Biochemist: How does a small helical protein grip a surface of β-strands, where greasy side chains lie among polar groups that must give up water to be covered? That is the problem posed by this DUF1934 domain-containing protein from Mycoplasma struthionis.

The target sequence is: MYLKYLLLSSNQNIEPSFESDYLKYTEETEGEFIVIKYKDLENNEASLRVSNNEAQIIFNGNKMDLALKRKVSNTFYFGEIKITFDCFLTSIVVKNKIIELNYDLLQNDTIIVSNIARFEFYKEKGGQLK

The starting minibinder, of 80 residues, is: MSEKEEKKALIEKLLERMKNNSALLDLVEKKLDEGDYDAIKALIIAYYGGAYTDEILKLSDEEILEFIKKLKKEYKEANQ

The predicted pose of the binder on its target:
């Protein structure tokens, strides 16, 4: 059981900005949430927690909290560097073998970027979508 | 691929997605005027969802400045 994580632009018809390798994952259900846990290529813990109206992504020791149609302030740490954004989740797509989160990062109510965080689920490496 | 070639490929990938974003360019220029290269790195890293954190952190201030010069040039060319 493997996932691939992709970062896509909602504004462009181009290749993903980032595409992971096939990563082993576990899936749990916690109430209304689907909880996906995996380790990235550097063996850091990563996770996705998603419901109908909110989500949380854990990456590189950071936590990004997202709520559908509401701004949520998140502070990220990259090494010793700290930065805060308002994050606005515009849509959640949960369908067979795919989870997509469309979100904006804002500073001072200005959208800096619109991203699609896409998780694809596979039974086997290099296989069809699970 | 050598470290120099990997860095060049990364820079080209970053430029391609960022070159059409006037709000980002304005914010980057503001941080550059403030001399805050750390803020610029953080903006680029967050723009890509954290995907290139270590690679971007390794960039020197001079490399960040050169990246911004290229970004401004490509933005102007795209908006002729």
């Amino acid at each position: 059981m493997y996932l691939k994580y992709l970062l896509l632009s909602s504004n462009q018809n181009i290749e993903p900005s980032f595409e992971s390798d096939y990563l082993k994952y576990t899936e749990e259900t916690e109430g209304e949430f689907i909880v996906i846990k995996y380790k990235d290529l550097e063996n850091n813990e990563a996770s996705l927690r998603v419901s109908n109206n909110e989500a949380q992504i854990i990456f590189n020791g950071n936590k990004m909290d997202l709520a559908l149609k509401r701004k949520v302030s998140n502070t990220f740490y990259f090494g010793e560097i700290k930065i805060t954004f308002d994050c606005f989740l515009t849509s959640i797509v949960v369908k067979n073998k795919i989870i997509e989160l469309n979100y904006d990062l804002l500073q001072n109510d200005t959208i800096i970027v619109s991203n699609i965080a896409r998780f694809e689920f596979y039974k086997e490496k290099g296989g069809q979508l699970k | 691929m050598s470290e120099k070639e990997e860095k060049k490929a990364l820079i080209e990938k970053l430029l391609e997605r960022m070159k059409n974003n006037s709000a980002l360019l304005d914010l980057v220029e503001k941080k550059l005027d403030e001399g805050d290269y750390d803020a610029i790195k953080a903006l680029i890293i967050a723009y890509y969802g954290g995907a290139y954190t270590d690679e971007i952190l390794k960039l020197s201030d001079e490399e960040i400045l050169e990246f911004i010069k290229k970004l401004k040039k490509e933005y102007k060319e795209a908006n002729q």

Structural biologist: Every structure and binding effect we discuss is computed; nothing is measured. The binder's third helix lies across the target's Phe78, Ile81, Ile83 and Phe85, its second meets Ile112, and its first reaches Ser17. We compare each variant with the reference, the best design so far.

Biochemist: Take binder Leu43 to Ile, where leucine rests on the target's Ile83 and Phe85. What is the predicted effect on binding?

Structural biologist: Improvement. Isoleucine keeps target Ile83 but loses Phe85 in this model, so added contact isn't the explanation. Its branched shape may simply fit better. This variant becomes the reference.

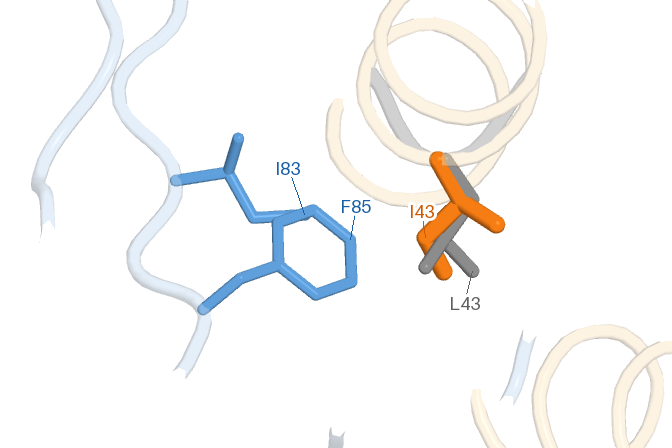
Binder Leu43 to Ile beside target Ile83 and Phe85, with the old side chain gray, the new one orange and target residues blue. These views use one predicted model apiece and draw its polar contacts as dashes; the discussion ignores those that don't recur across predictions.

Biochemist: Binder Ala42 touches the target's Phe78 and Ile83. Is Ala42 to Gly likely to strengthen binding?

Structural biologist: Yes, likely. Glycine only grazes target Phe78, Ile81 and Ile83, and it usually costs a helix stability, so the contacts don't account for the gain. Gly42 is carried forward.

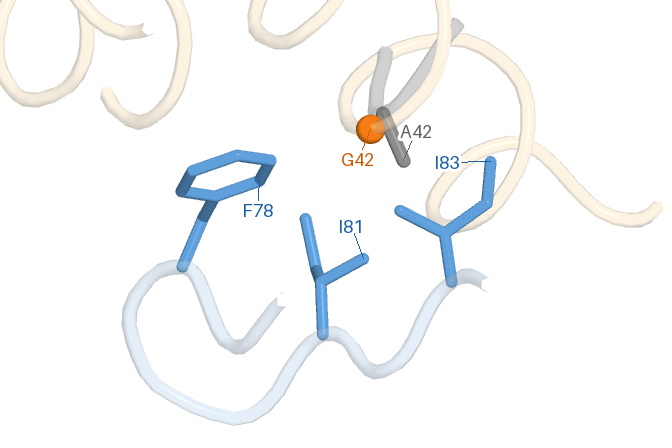
Binder Ala42 to Gly, with target Phe78, Ile81 and Ile83.

Biochemist: Now Arg17 to Phe, Ile45 to Lys and Ala46 to Gly together. Binder Arg17 forms a salt bridge with target Glu15, Ile45 leans on target Phe78, and Ala46 on Phe78 and Phe85. How is predicted binding affected?

Structural biologist: Very negatively. The binder no longer has a reliable modelled position, so I can't describe new contacts. Losing a salt bridge, putting charge against an aromatic ring and removing a methyl group could each hurt, but this variant can't separate them. The reference stands.

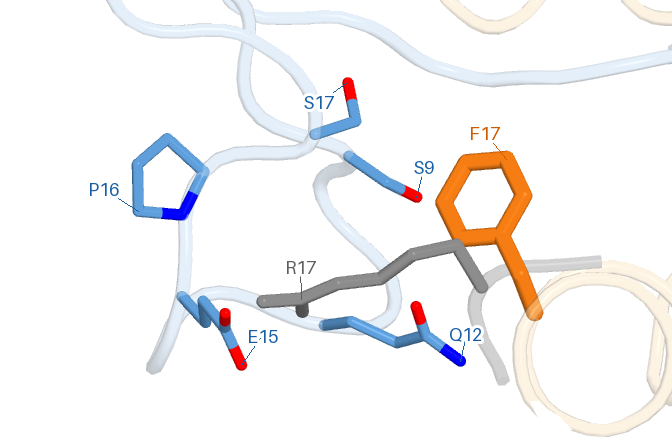
Binder Arg17 to Phe, with target Ser9, Gln12, Glu15, Pro16 and Ser17.

Biochemist: Binder Tyr47 lies against target Val113, and its backbone hydrogen-bonds to Asn115. Would you expect Tyr47 to Glu to destabilise the complex?

Structural biologist: Yes, the predicted loss is large. Glutamate keeps both contacts, while binder Ile43 slips off target Phe85, which it touches in the reference, and Arg17 picks up target Ser17. I infer that a carboxylate pays heavily to shed water on a nonpolar patch suited to a ring. Tyrosine stays.

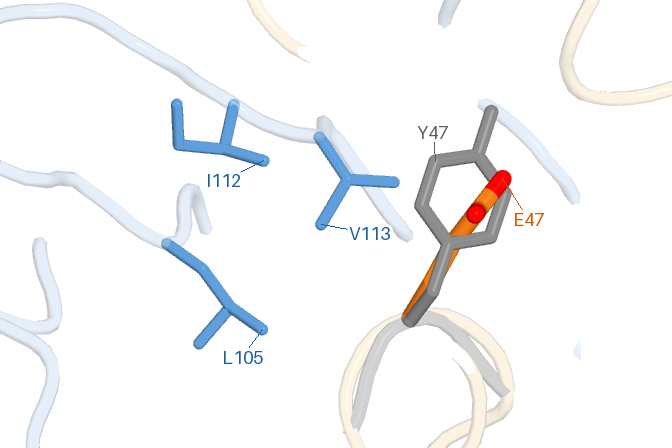
Binder Tyr47 to Glu, with target Leu105, Ile112 and Val113.

Biochemist: What about Ala46 to Val, where the binder's methyl group meets target Phe78 and Phe85? Is it predicted to bind less well than the reference?

Structural biologist: No, it's predicted to bind better. Valine keeps both rings and also reaches target Phe76 and Leu105, probably filling hydrophobic space that alanine leaves empty. Binder Thr53 also gains target Asn60, while Leu57 leaves Ile81. Val46 joins the reference.

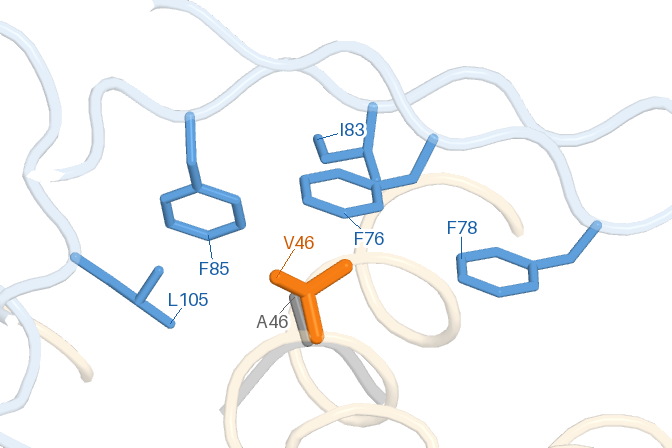
Binder Ala46 to Val, with target Phe76, Phe78, Ile83, Phe85 and Leu105.

Biochemist: Binder Tyr47 now touches target Ile112 as well as Val113, with its backbone bond to Asn115 intact. What is the forecast for Tyr47 to Trp?

Structural biologist: Decline. Tryptophan has the same partners, so the contacts offer no clear cause. Perhaps the larger ring fits awkwardly. Taken with glutamate, that suggests both size and chemistry matter here, and we keep tyrosine.

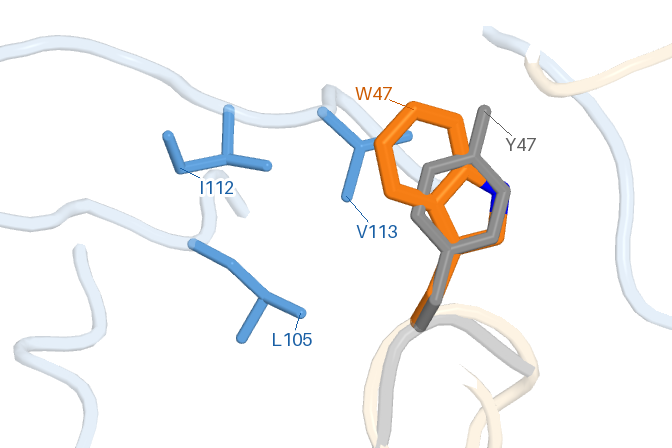
Binder Tyr47 to Trp, with target Leu105, Ile112 and Val113.

Biochemist: In this reference, binder Arg17 hydrogen-bonds to the backbone of target Pro16 and touches Ser17. Is Arg17 to Asn likely to tighten binding?

Structural biologist: No, it's probably neutral. Asparagine stays against target Ser17 without the backbone bond. That bond may be worth little, since water can satisfy the same groups. The reference is unchanged.

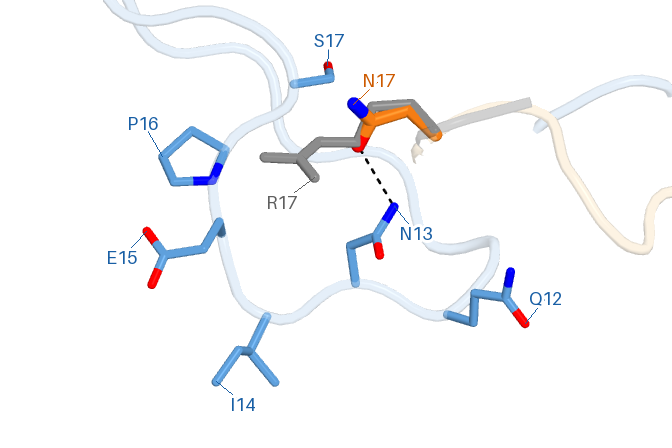
Binder Arg17 to Asn, with the target stretch from Gln12 to Ser17.

Biochemist: Ala51, in a binder loop, sits on target Phe18. How does Ala51 to Ser affect modelled binding?

Structural biologist: It doesn't, really. Serine still meets target Phe18, so the spot seems to tolerate a small hydroxyl without rewarding it. Alanine remains.

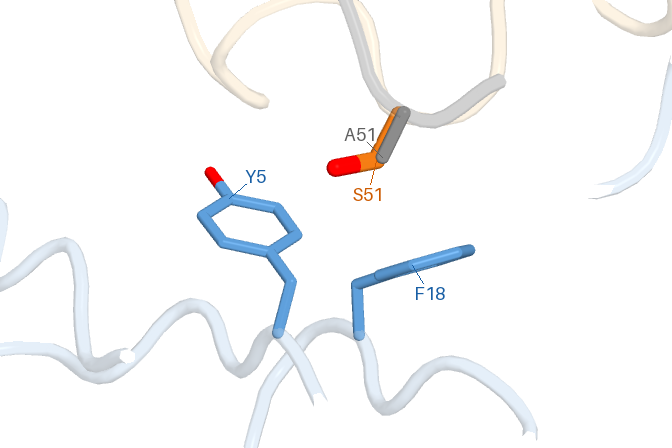
Binder Ala51 to Ser, with target Tyr5 and Phe18.

Biochemist: Binder Gly42 only brushes target Phe78, Ile81 and Ile83. Would you expect Gly42 to Leu to destabilise the complex?

Structural biologist: No, stability likely stays about the same. Leucine contacts target Phe76, Tyr77, Phe78, Ile81, Lys82 and Ile83. But binder Leu27 loses target Ile112, Ile45 loses Phe78, Asp38 shifts from Ile81 to Phe78, and Asp54 approaches the target's like-charged Asp40. The gains and losses may cancel. Glycine stays, though there is evidently room for more.

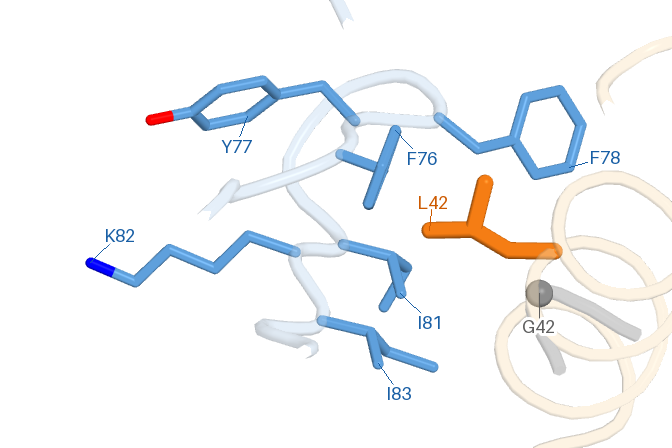
Binder Gly42 to Leu, with target Phe76, Tyr77, Phe78, Ile81, Lys82 and Ile83.

Biochemist: Lys73, in the binder's fifth helix, has no lasting contact with the target. Does Lys73 to Asp bind less well in the prediction?

Structural biologist: No, it's predicted to bind about as well. Aspartate makes no steady contact either, so the charge reversal is presumably too remote to matter. We keep lysine.

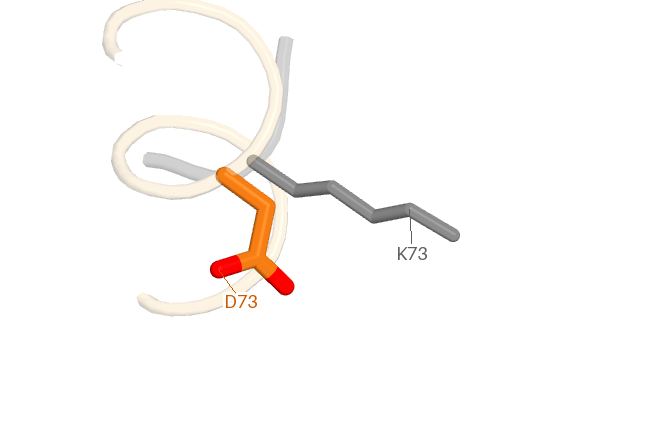
Binder Lys73 to Asp, with no target residue near enough to be drawn.

Biochemist: Consider Ile45 to Val, Gly49 to Met and Leu57 to Ile together. Binder Ile45 and Leu57 both rest on target Phe78, while Gly49, in a loop, skims Tyr5, Leu7, Phe59 and Tyr103. What is the predicted change?

Structural biologist: None. Met49 reaches the target's Ile57, Phe59, Met64 and Ala117, and Val45 holds on to Phe78. The binder's own Ile57 scarcely meets target Phe78 and Ile81, and Thr53 loses Asn60. New packing may offset lost packing, but the individual effects are unknown. None is carried forward.

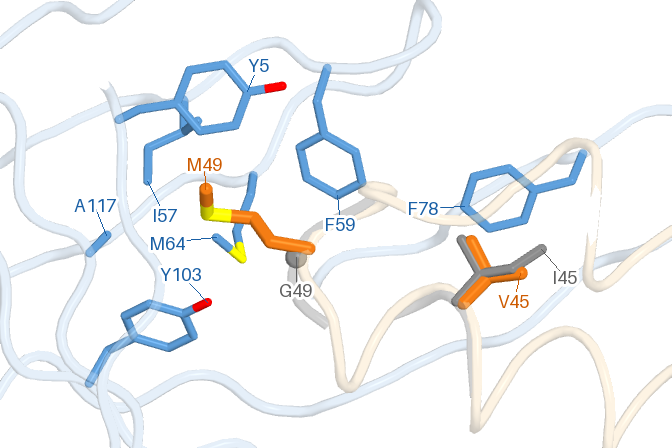
Binder Gly49 to Met and Ile45 to Val, with target Tyr5, Ile57, Phe59, Met64, Phe78, Tyr103 and Ala117.

Biochemist: Back at binder Arg17, with its bond to the target's Pro16 backbone and its contact with Ser17, is Arg17 to Lys likely to strengthen binding?

Structural biologist: No, it likely makes little difference. Lysine keeps target Ser17 and bonds to the backbone of Glu15 instead. This loop edge appears to accept several polar side chains equally, so the reference holds.

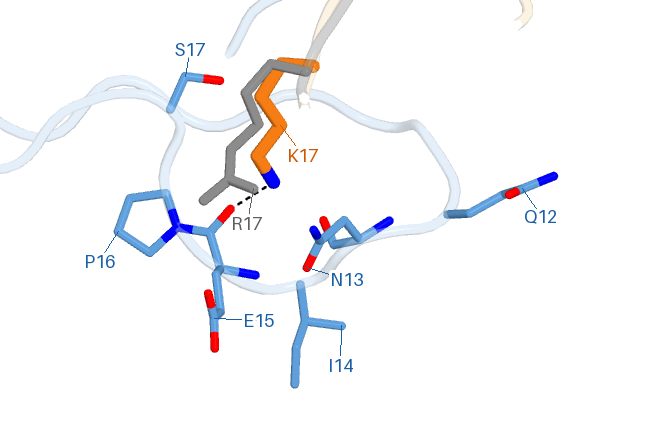
Binder Arg17 to Lys, with target residues Gln12 through Ser17.

Biochemist: Its neighbour in the binder, Glu16, has no steady target partner. How is predicted binding affected by Glu16 to His?

Structural biologist: Hardly at all. Histidine finds no steady partner either, so the position probably faces mostly solvent. Glutamate is retained.

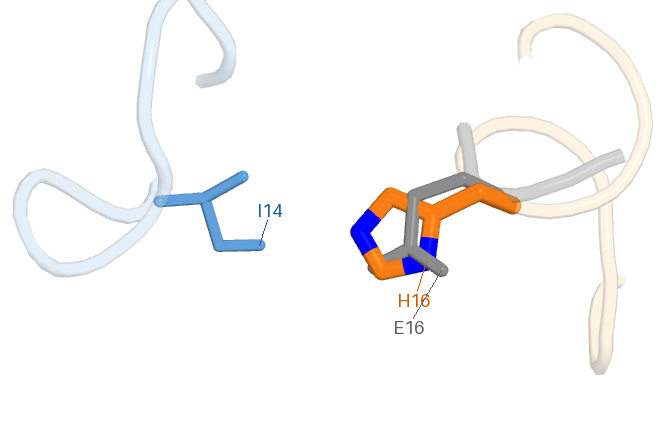
Binder Glu16 to His, near target Ile14.

Biochemist: Binder Lys41 lies against target Ile81. Would you expect Lys41 to Val to weaken the complex?

Structural biologist: No, I'd expect much the same stability. Valine touches target Ile81 too. The carbon chain of lysine may already supply the nonpolar contact available there, and we keep it.

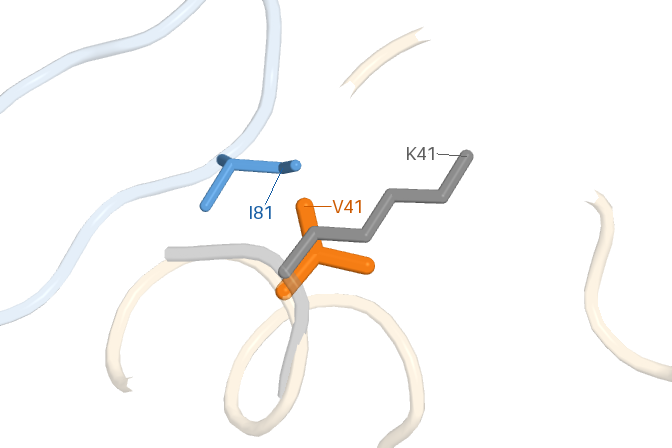
Binder Lys41 to Val, beside target Ile81.

Biochemist: Binder Val46 sits among target Phe76, Phe78, Phe85 and Leu105. Is Val46 to Gly predicted to bind less well than the reference?

Structural biologist: Yes, far less well in the prediction. Glycine loses target Phe76 and hardly reaches the others. Binder Ile43 and Thr53 also lose target Phe85 and Asn60. Leu57 regains Ile81 and Glu55 moves away from the target's like-charged Glu42, but that isn't enough. With valine ahead of both alanine and glycine, I infer that this pocket needs filling. Glycine may also loosen the helix, and it could have contributed to the earlier variant that lost its position. Valine stays.

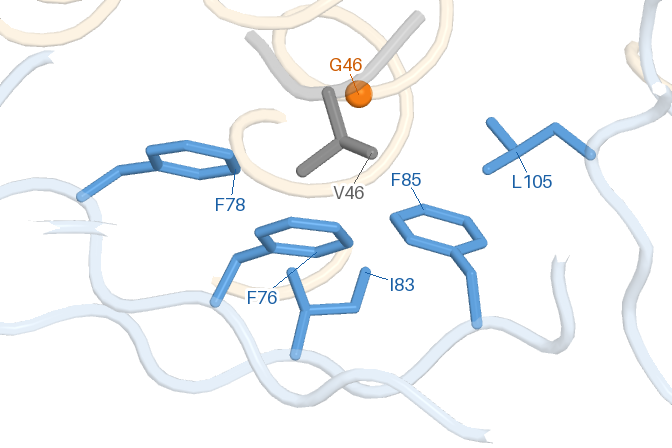
Binder Val46 to Gly, with target Phe76, Phe78, Ile83, Phe85 and Leu105.

Biochemist: Take Arg17 to Asn, Leu24 to Phe and Tyr48 to Met together. Binder Arg17 bonds to the target's Pro16 backbone, both it and Tyr48 touch target Ser17, and Leu24 rests on Ile112. What is the predicted effect?

Structural biologist: Improvement. Asn17 touches and hydrogen-bonds to target Ser17, Met48 keeps the Ser17 contact, and Phe24 covers Ile112, joined by binder Ala23. Binder Tyr52 loses its bond to the target's Ser17 backbone, and Thr53 its packing against Asn60. Fuller burial of Ile112 might help. Asn17 alone is neutral, which points to the other replacements or to the combination, but I can't credit any one. All three are kept.

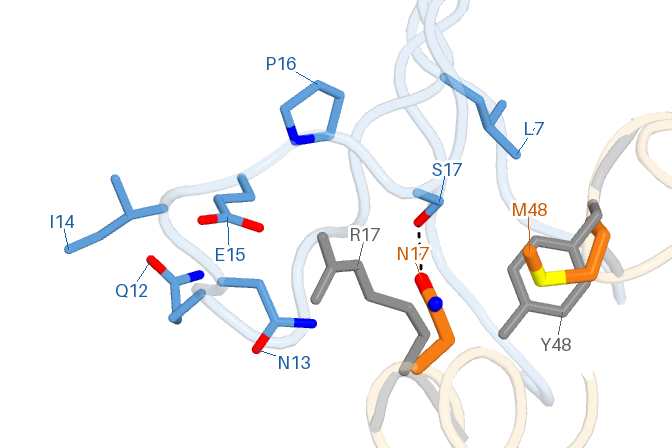
Binder Arg17 to Asn and Tyr48 to Met, with target Leu7 and Gln12 through Ser17.

Biochemist: Which design comes out best overall?

Structural biologist: That one, which carries Asn17, Phe24, Gly42, Ile43, Val46 and Met48. It is predicted to bind far better than the starting design, and its interface is modelled with confidence.

Its sequence is: MSEKEEKKALIEKLLENMKNNSAFLDLVEKKLDEGDYDAIKGIIIVYMGGAYTDEILKLSDEEILEFIKKLKKEYKEANQ

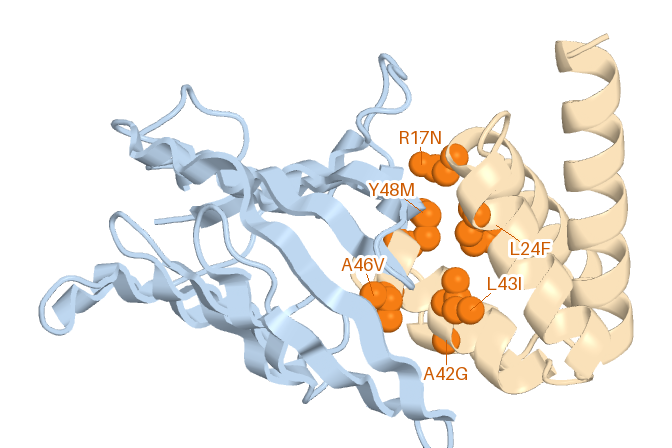
The whole final complex, with the target pale blue, the binder pale orange and the side chains that differ from the start as orange spheres.

Biochemist: So what does this target want from a binder?

Structural biologist: The predictions favor a well-fitted hydrophobic core on the binder's third helix. They point to valine at 46, filling the pocket of target Phe76, Phe78, Phe85 and Leu105, to isoleucine at 43 against Ile83 and Phe85, and to tyrosine at 47 over Ile112 and Val113. Nonpolar residues at binder 24 and 45 cover target Ile112 and Phe78, with Phe24 and Met48 supported only as part of a combination. At binder 42, glycine is favored over alanine, and leucine does about as well as glycine.

The rim looks more forgiving. Binder 17 accepts arginine, lysine or asparagine, and the replacements at 16, 41, 51 and 73 change little. The predictions argue against glycine at binder 46 and against glutamate or tryptophan at 47. They also warn against assuming that extra contacts help when neighbouring residues lose theirs.